The target is a type II toxin-antitoxin system VapC family toxin from Spirosomataceae.

Target sequence: MIYFDTDVLINYLIEQDSVKNQKAIQLYQEASKNGVFFCSLLCLQEAAFVLARLKVSANDIKTMVDGLMTSQTVNYDVVNYRRAIELARKIGFQNINDCIHTALAETHCKELYTFNQSDFKKIQKHTQLK

Starting antibody Fv, numbered sequentially along each chain: VH: EVQLQESGPSLVKPSQTLSLTCSVTGDFIILNTWSWIRKFPGNKLEYMGYISLLGRTYYHPSLKSRISITRDTSKNQYYLQLNSVTTEDTATYYCASINDLVWGAGTTVTVSS VL: DIVLTQSPATLSVTPGDSVSLSCRASQSVENLFHWYQQKSHESPRLLIKYATTRASGIPSRFSGSGSGTDFTLSINSVETEDFGMYFCQQSYSRLFTFGGGTKLEIK

Here is the predicted structure of the unmutated complex.
């Protein structure tokens, strides 16, 4: 499974950056075709919030986030939360959501996709994810 | 499966507006970016523009003053309007999805008096 | 505008020959690059997406290679149904563009 962080999902759904949008389309199509697409309810929650701030209609937001939900979409549990707290203790609690994404990816996935590599480089020192 | 079908007139007089409809089945119109492409006599392909998931449009600069792409999500259709046509607008017009790279069958439009 | 230059304009071959079609971009398009086949009175058919990935239902004799500015479509052992027009397309810039086409015809 490949964990798609919220930034990749947002660039899939909107084309503000045309190059990132086209790359996100490619990554999603390849992952979906191979049955390895993964996102969490935290990803969908964050995506819905960003779309609302971009003034996307409520009905359109529902259609978009429902379209990304799969039978493997999960929320984090206490074990994921404790792991995320250990990561955040090392890199800062201002990044707590990225730490939760990382903890979920460690549990369910082999890889994590992001367009925000600078933020994830700090976390990468403390995880075996690629 | 996503399927696209163009409809509209096959003959338009110079200075009039060309109006085409693309009917989409197998997907919701808001889950893709939808485009219009035309093929001129002589096999030249031109990307005319698109309408994105958010309803934002992008147009080829040479067409920007006279093109409009719109959609109706309740009908699952999107539309091309090209104003002030000339004989140089004679072409086969295709609707196409950007995300799936799927094309409609095409409709030939002749601009002639 | 990103200009795509296809060569040759026409390629005359005998069925069973293996051929390569070239497309060069005026600037890097990374792998956001696609190949289409179009036969007379038909819509374009996607052959290769993202430079190297065959589209669903495309025979294995078709392959794509390259990245950045230089791209190649290869057809191993051309069959009679392969004759027609071939177009390249980039999706890197918001203004998507096509190459001028290569006609593959029987010798």
């Amino acid at each position: 499974m490949i964990y798609f962080d919220t930034d990749v999902l947002i660039n899939y759904l909107i084309e503000q950056d045309s190059v990132k949008n086209q790359k996100a389309i490619q990554l999603y199509q390849e992952a979906s075709k191979n049955g390895v697409f993964f996102c969490s309810l935290l990803c969908l929650q964050e995506a819905a919030f960003v779309l609302a701030r971009l003034k996307v209609s409520a009905n359109d937001i529902k259609t978009m986030v429902d379209g990304l939900m799969t039978s493997q979409t999960v929320n984090y549990d206490v074990v994921n939360y404790r792991r995320a707290i250990e990561l955040a203790r090392k890199i800062g609690f201002q990044n707590i959501n990225d730490c939760i994404h990382t903890a979920l990816a460690e549990t369910h996935c082999k890889e994590l996709y992001t367009f925000n590599q600078s933020d994830f480089k700090k976390i990468q020192k403390h995880t075996q994810l690629k | 499966e996503v399927q696209l079908q163009e409809s509209g007139p096959s003959l338009v007089k110079p200075s009039q507006t060309l109006s085409l409809t693309c009917s989409v089945t197998g997907d919701f119109i808001i889950l893709n970016t939808w485009s219009w492409i035309r093929k001129f006599p002589g096999n030249k392909l031109e990307y005319m523009g698109y309408i994105s998931l958010l309803g934002r449009t992008y147009y080829h600069p040479s067409l920007k003053s006279r093109i409009s792409i719109t959609r109706d999500t309740s009908k699952n259709q999107y539309y091309l309007q090209l104003n002030s046509v000339t004989t140089e607008d004679t072409a086969t017009y295709y609707c196409a999805s950007i995300n799936d790279l799927v094309w409609g069958a095409g409709t030939t439009v002749t601009v002639s008096s | 505008d990103i200009v795509l230059t296809q060569s040759p304009a026409t390629l005359s071959v005998t069925p069973g020959d293996s051929v390569s079609l070239s497309c060069r971009a005026s600037q890097s398009v990374e792998n956001l690059f696609h190949w289409y086949q179009q036969k007379s009175h038909e819509s374009p058919r996607l052959l290769i997406k993202y430079a190297t990935t065959r589209a669903s239902g495309i025979p294995s004799r078709f392959s794509g290679s390259g990245s950045g500015t230089d791209f190649t479509l290869s057809i191993n052992s051309v069959e009679t149904e392969d004759f027609g027009m071939y177009f390249c397309q980039q999706s890197y810039s918001r203004l998507f563009t096509f190459g001028g086409g290569t006609k593959l015809e029987i010798k």

All structures and outcomes here are computed predictions, unverified by experiment.

## Design 1

Problem: What does heavy-chain Asn99Gln do in CDR-H3?

Solution: Predicted affinity holds steady. The longer amide keeps the same packing on target Ile25 and backbone hydrogen bond to target Gln29. The starting design remains the parent sequence.

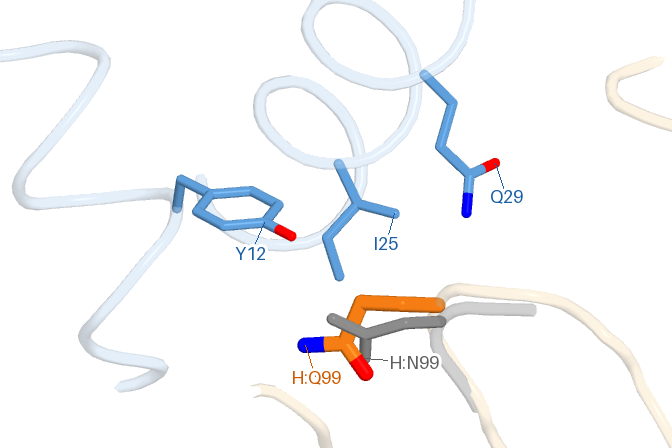
Heavy-chain Asn99Gln (old side chain gray, new orange) with target Tyr12, Ile25 and Gln29 (blue). Dashes in these pictures mark polar contacts in a single prediction; the text counts only contacts that most of the models share.

## Design 2

Problem: How does light-chain Ser91Asp fare in CDR-L3?

Solution: It underperforms badly in silico and is dropped. Serine packs against and hydrogen-bonds to target Gln22, whereas the aspartate variant cannot be placed reliably. Burying a charge here may be costly.

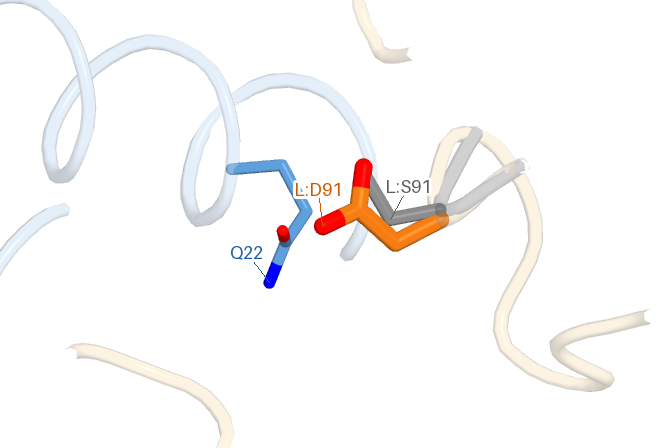
Light-chain Ser91Asp, overlaid on the earlier pose, with target Gln22.

## Design 3

Problem: What about light-chain Ser91Phe?

Solution: Predicted affinity decreases, so serine stays. The binding pose is again uncertain, but a rigid ring could crowd target Gln22.

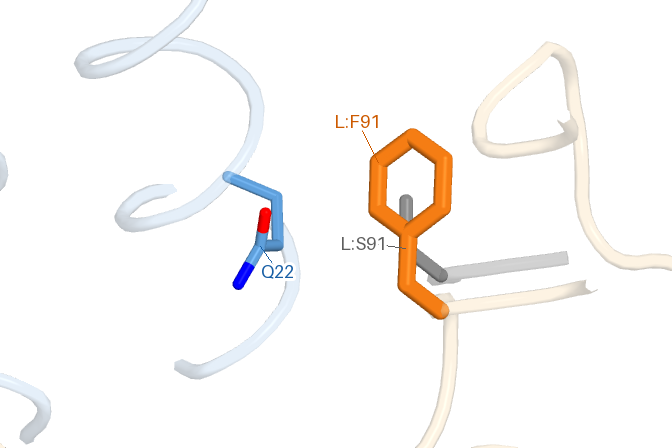
Light-chain Ser91Phe with target Gln22.

## Design 4

Problem: What follows from light-chain Tyr92Leu in CDR-L3?

Solution: Predicted affinity decreases sharply, and the change is discarded. Tyrosine rests against target Val19, and with leucine no dependable pose emerges. The broad ring may provide cover that a smaller, branched side chain cannot.

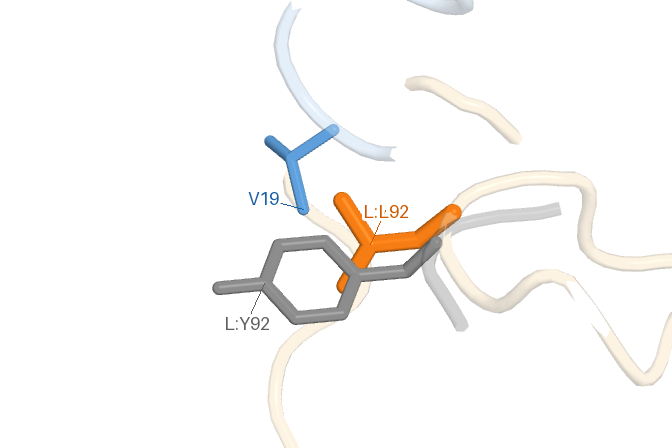
Light-chain Tyr92Leu with target Val19.

## Design 5

Problem: How does heavy-chain Leu31Met affect CDR-H1?

Solution: This design outperforms the parent sequence in silico and replaces it. Leucine contacts target Thr63, while methionine also reaches target Met64, and heavy-chain Phe28 now meets Thr63 too. The flexible, nonpolar side chain probably fits this helix more closely.

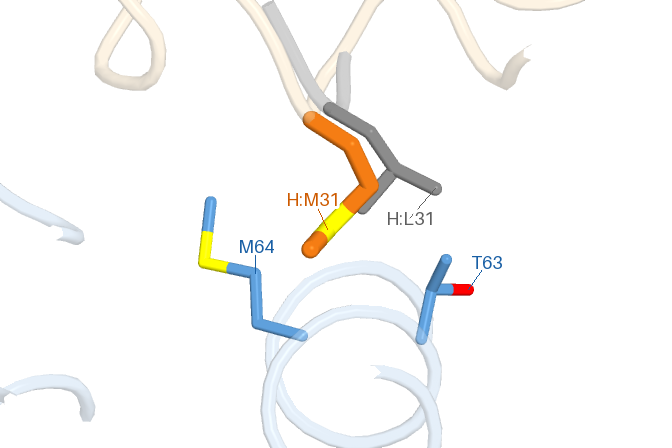
Heavy-chain Leu31Met with target Thr63 and Met64.

## Design 6

Problem: What happens with heavy-chain Leu53Met in CDR-H2?

Solution: Predicted affinity increases, and the change is carried forward. The residue keeps target Leu13 and trades target Met64 for Tyr12, although heavy-chain Leu54 loses target Val56. Methionine's sulfur often pairs well with aromatic rings, which may explain the gain.

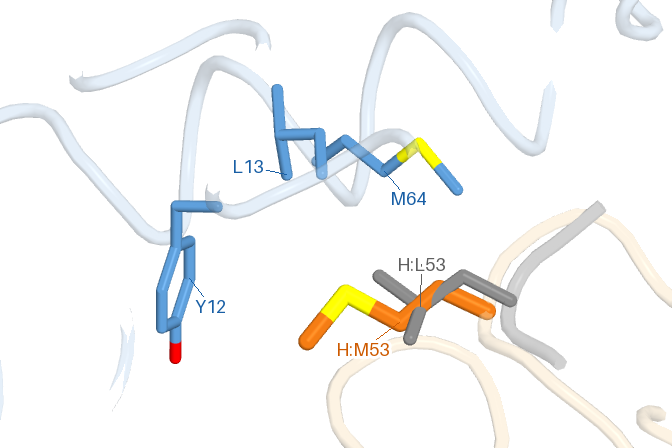
Heavy-chain Leu53Met with target Tyr12, Leu13 and Met64.

## Design 7

Problem: How do heavy-chain Ile30Pro, Leu54Thr and Leu101Ile, one in each CDR, work together?

Solution: The combination underperforms in silico and is set aside. Position 30 exchanges target Asp60, Thr63 and Met64 for Gly67, position 54 moves from target Ile14 to Val56, and position 101 now grazes target Gln29. Heavy-chain Arg71 gains a salt bridge to target Asp60, but heavy-chain Phe28 loses target Thr63 and heavy-chain Asp100 its hydrogen bond to target Gln29. Proline may distort CDR-H1, though no change is isolated.

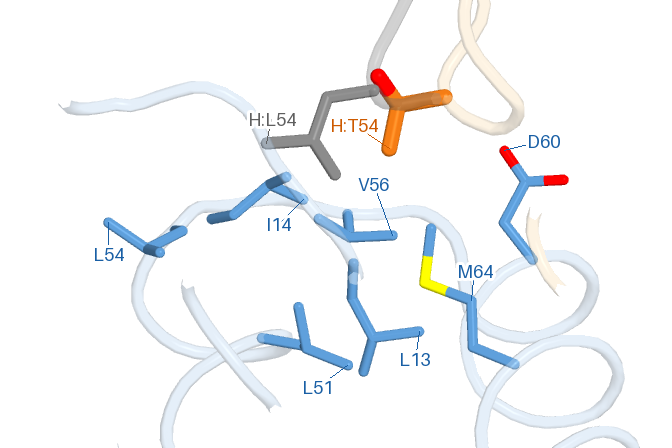
Heavy-chain Leu54Thr with nearby target residues including Ile14 and Val56.

## Design 8

Problem: What is the effect of light-chain Ser91Tyr?

Solution: Predicted affinity decreases, so the parent sequence stands. Tyrosine lies against target Gln22 without serine's hydrogen bond, and new packing and hydrogen bonding from heavy-chain Tyr58 to target Glu15 do not compensate. As with phenylalanine, the ring may be too bulky.

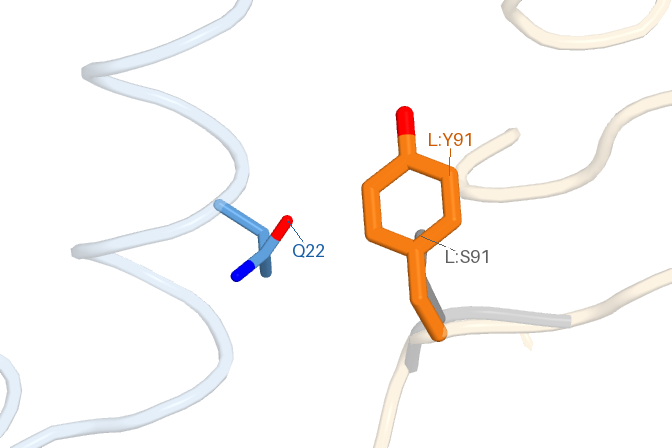
Light-chain Ser91Tyr with target Gln22.

## Design 9

Problem: What comes of combining heavy-chain Ile30Val, Ser52Ala and Leu54Thr?

Solution: Together they outperform in silico, giving a new parent sequence. Val30 keeps target Asp60 and Thr63 but releases Met64. Ala52 packs against target Glu15, which serine only brushed. Thr54 retains target Ile14 and adds packing and a hydrogen bond to Glu15, as heavy-chain Tyr58 also does. Heavy-chain framework residue Arg71 forms a salt bridge with target Asp60. Better pairing of these acidic groups plausibly helps, but this design cannot apportion the credit.

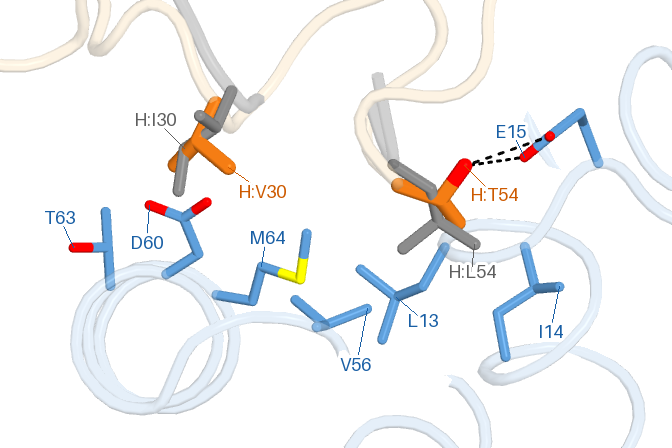
Heavy-chain Leu54Thr and Ile30Val with target residues including Ile14, Glu15, Asp60 and Thr63.

## Design 10

Problem: What do heavy-chain Phe28Asn and Asn99Gln do alongside light-chain Ser91Ala?

Solution: Predicted affinity is essentially unchanged, and none is adopted. Asn28 largely gives up phenylalanine's contact with target Thr63. Gln99 keeps target Ile25, adding packing on Tyr12 and hydrogen bonds to Tyr12 and Gln29. Ala91 sits against target Gln22, like serine. Heavy-chain Met53 shifts from target Tyr12 to Met64, while heavy-chain Met31 gains target Gly67 and light-chain Leu32 gains target Val19. Gains and losses may cancel.

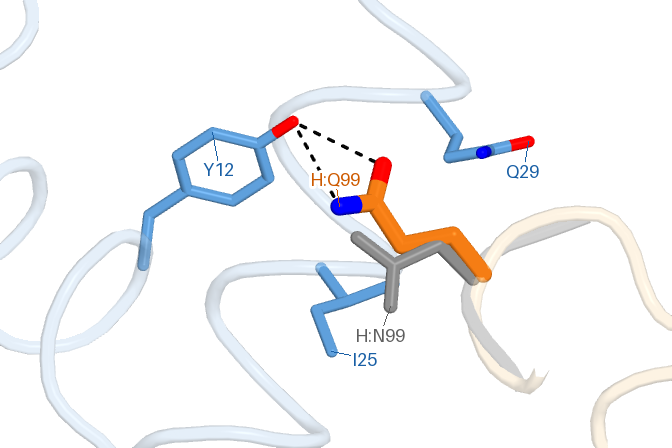
Heavy-chain Asn99Gln with target Tyr12, Ile25 and Gln29.

## Design 11

Problem: How do heavy-chain Val30Ile and Thr54Gly fare with light-chain Phe96Arg in CDR-L3?

Solution: The design underperforms by a wide margin in silico and is rejected. Ile30 regains target Met64, but Gly54 loses threonine's hydrogen bond to target Glu15 and most of its packing. Arg96, like phenylalanine before it, only skims the target. Glu15 also loses heavy-chain Ala52's packing, Arg56's salt bridge and Tyr58's hydrogen bond, despite new hydrogen bonds from heavy-chain Tyr50 and, to its backbone, Arg56. This disruption is a likely cause, though no single change can be blamed.

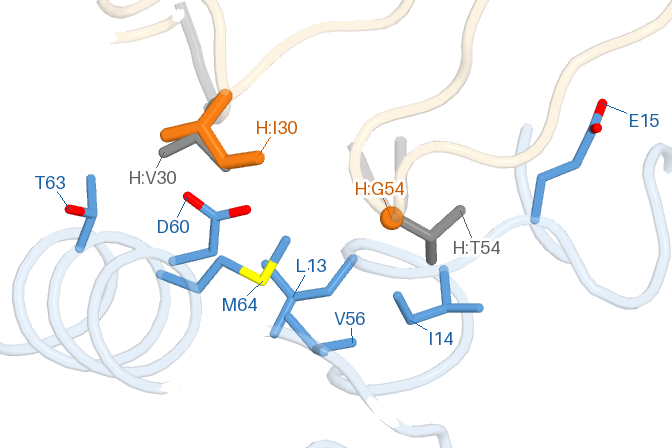
Heavy-chain Val30Ile and Thr54Gly with target residues including Ile14, Glu15 and Met64.

## Design 12

Problem: What happens with heavy-chain Thr54Leu alone?

Solution: Predicted affinity decreases, and threonine is retained. Leucine contacts target Ile14, Val56 and Met64 but cannot hydrogen-bond to Glu15. Heavy-chain Met31 gains target Gly67, while the salt bridge from heavy-chain Arg71 to target Asp60 disappears. In this background, the polar contacts seem worth more than extra nonpolar packing.

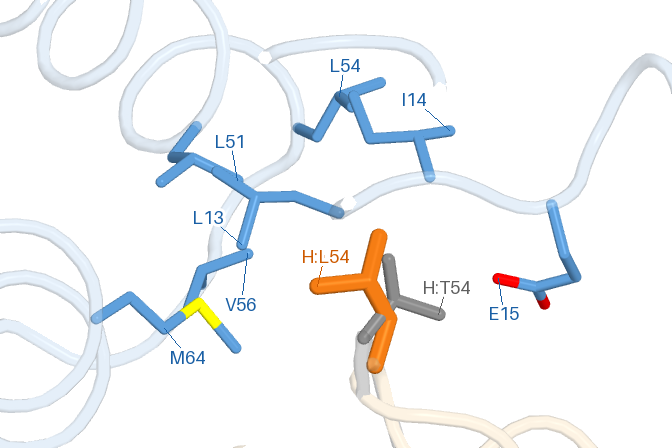
Heavy-chain Thr54Leu with target residues including Ile14, Glu15, Val56 and Met64.

## Design 13

Problem: What does light-chain Ser91Ala do by itself?

Solution: It matches the parent sequence in silico and is not adopted. Both residues simply pack against target Gln22. Serine no longer hydrogen-bonds there in this parent sequence, so its hydroxyl appears dispensable.

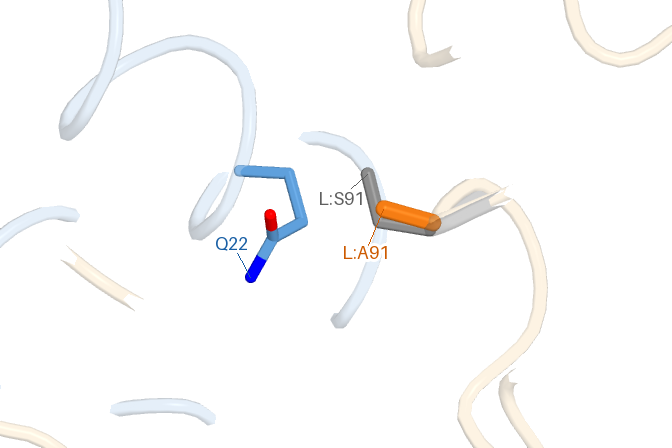
Light-chain Ser91Ala with target Gln22.

## Design 14

Problem: How does heavy-chain Ile98Val affect CDR-H3?

Solution: Predicted affinity stays level, and isoleucine remains. Either side chain makes only glancing contact with target Gln22, so losing one carbon probably matters little.

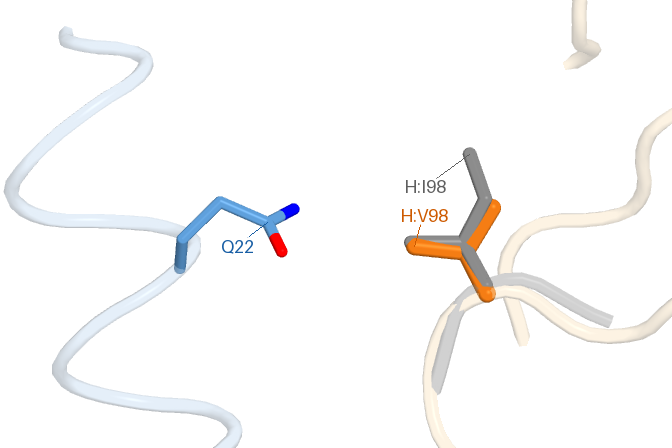
Heavy-chain Ile98Val with target Gln22.

## Design 15

Problem: What results from light-chain Ser91Leu?

Solution: The two perform alike in silico, so serine stays. Leucine keeps the contact with target Gln22. Elsewhere, heavy-chain Arg56 adds packing on target Glu15, and light-chain Lys49 approaches the like-charged target Lys33. Position 91 apparently accepts moderate bulk more readily than a ring.

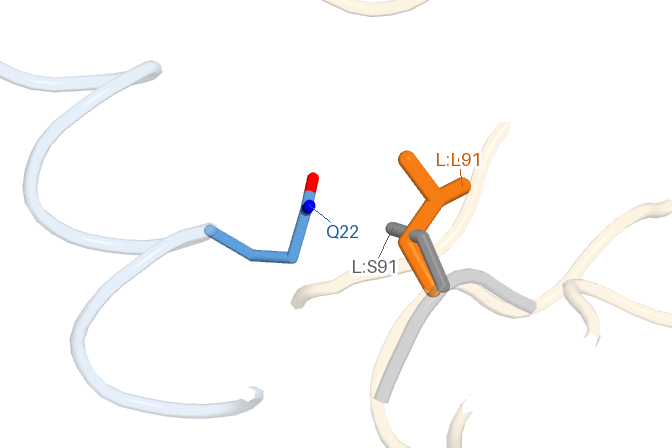
Light-chain Ser91Leu with target Gln22.

## What the predictions favor

Design 9 is the best overall, with a large increase in predicted affinity over the start. It carries heavy-chain Ile30Val, Leu31Met, Ser52Ala, Leu53Met and Leu54Thr.

Final sequence: VH: EVQLQESGPSLVKPSQTLSLTCSVTGDFIVMNTWSWIRKFPGNKLEYMGYIAMTGRTYYHPSLKSRISITRDTSKNQYYLQLNSVTTEDTATYYCASINDLVWGAGTTVTVSS VL: DIVLTQSPATLSVTPGDSVSLSCRASQSVENLFHWYQQKSHESPRLLIKYATTRASGIPSRFSGSGSGTDFTLSINSVETEDFGMYFCQQSYSRLFTFGGGTKLEIK

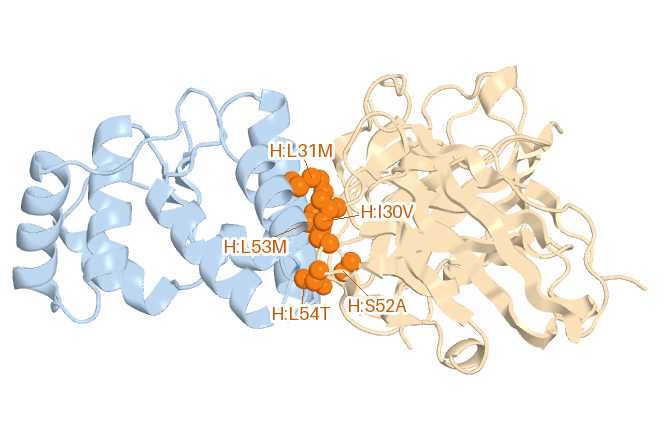
The final complex, with the target pale blue, the binder pale orange and changed side chains as orange spheres.

The predictions favor flexible, nonpolar methionines at heavy-chain 31, against target Thr63 and Met64, and at heavy-chain 53, against target Tyr12 and Leu13. Heavy-chain Phe28 and Val30 complete the packing around Thr63.

Target Glu15 appears to want hydrogen-bond donors and positive charge, supplied by heavy-chain Thr54, Arg56 and Tyr58, with small Ala52 alongside and light-chain Arg94 bonding to its backbone. Salt bridges also join heavy-chain Arg71 to target Asp60 and light-chain Glu30 to target Lys23. Among these positions, only 54 is tested alone.

The predictions also favor the ring of light-chain Tyr92 over target Val19, and neutral, non-aromatic serine, alanine or leucine at light-chain 91, beside target Gln22. Heavy-chain 99 accepts either amide against target Ile25. They disfavor aspartate or aromatic rings at light-chain 91, leucine at light-chain 92, and changes that strip target Glu15 of its polar partners.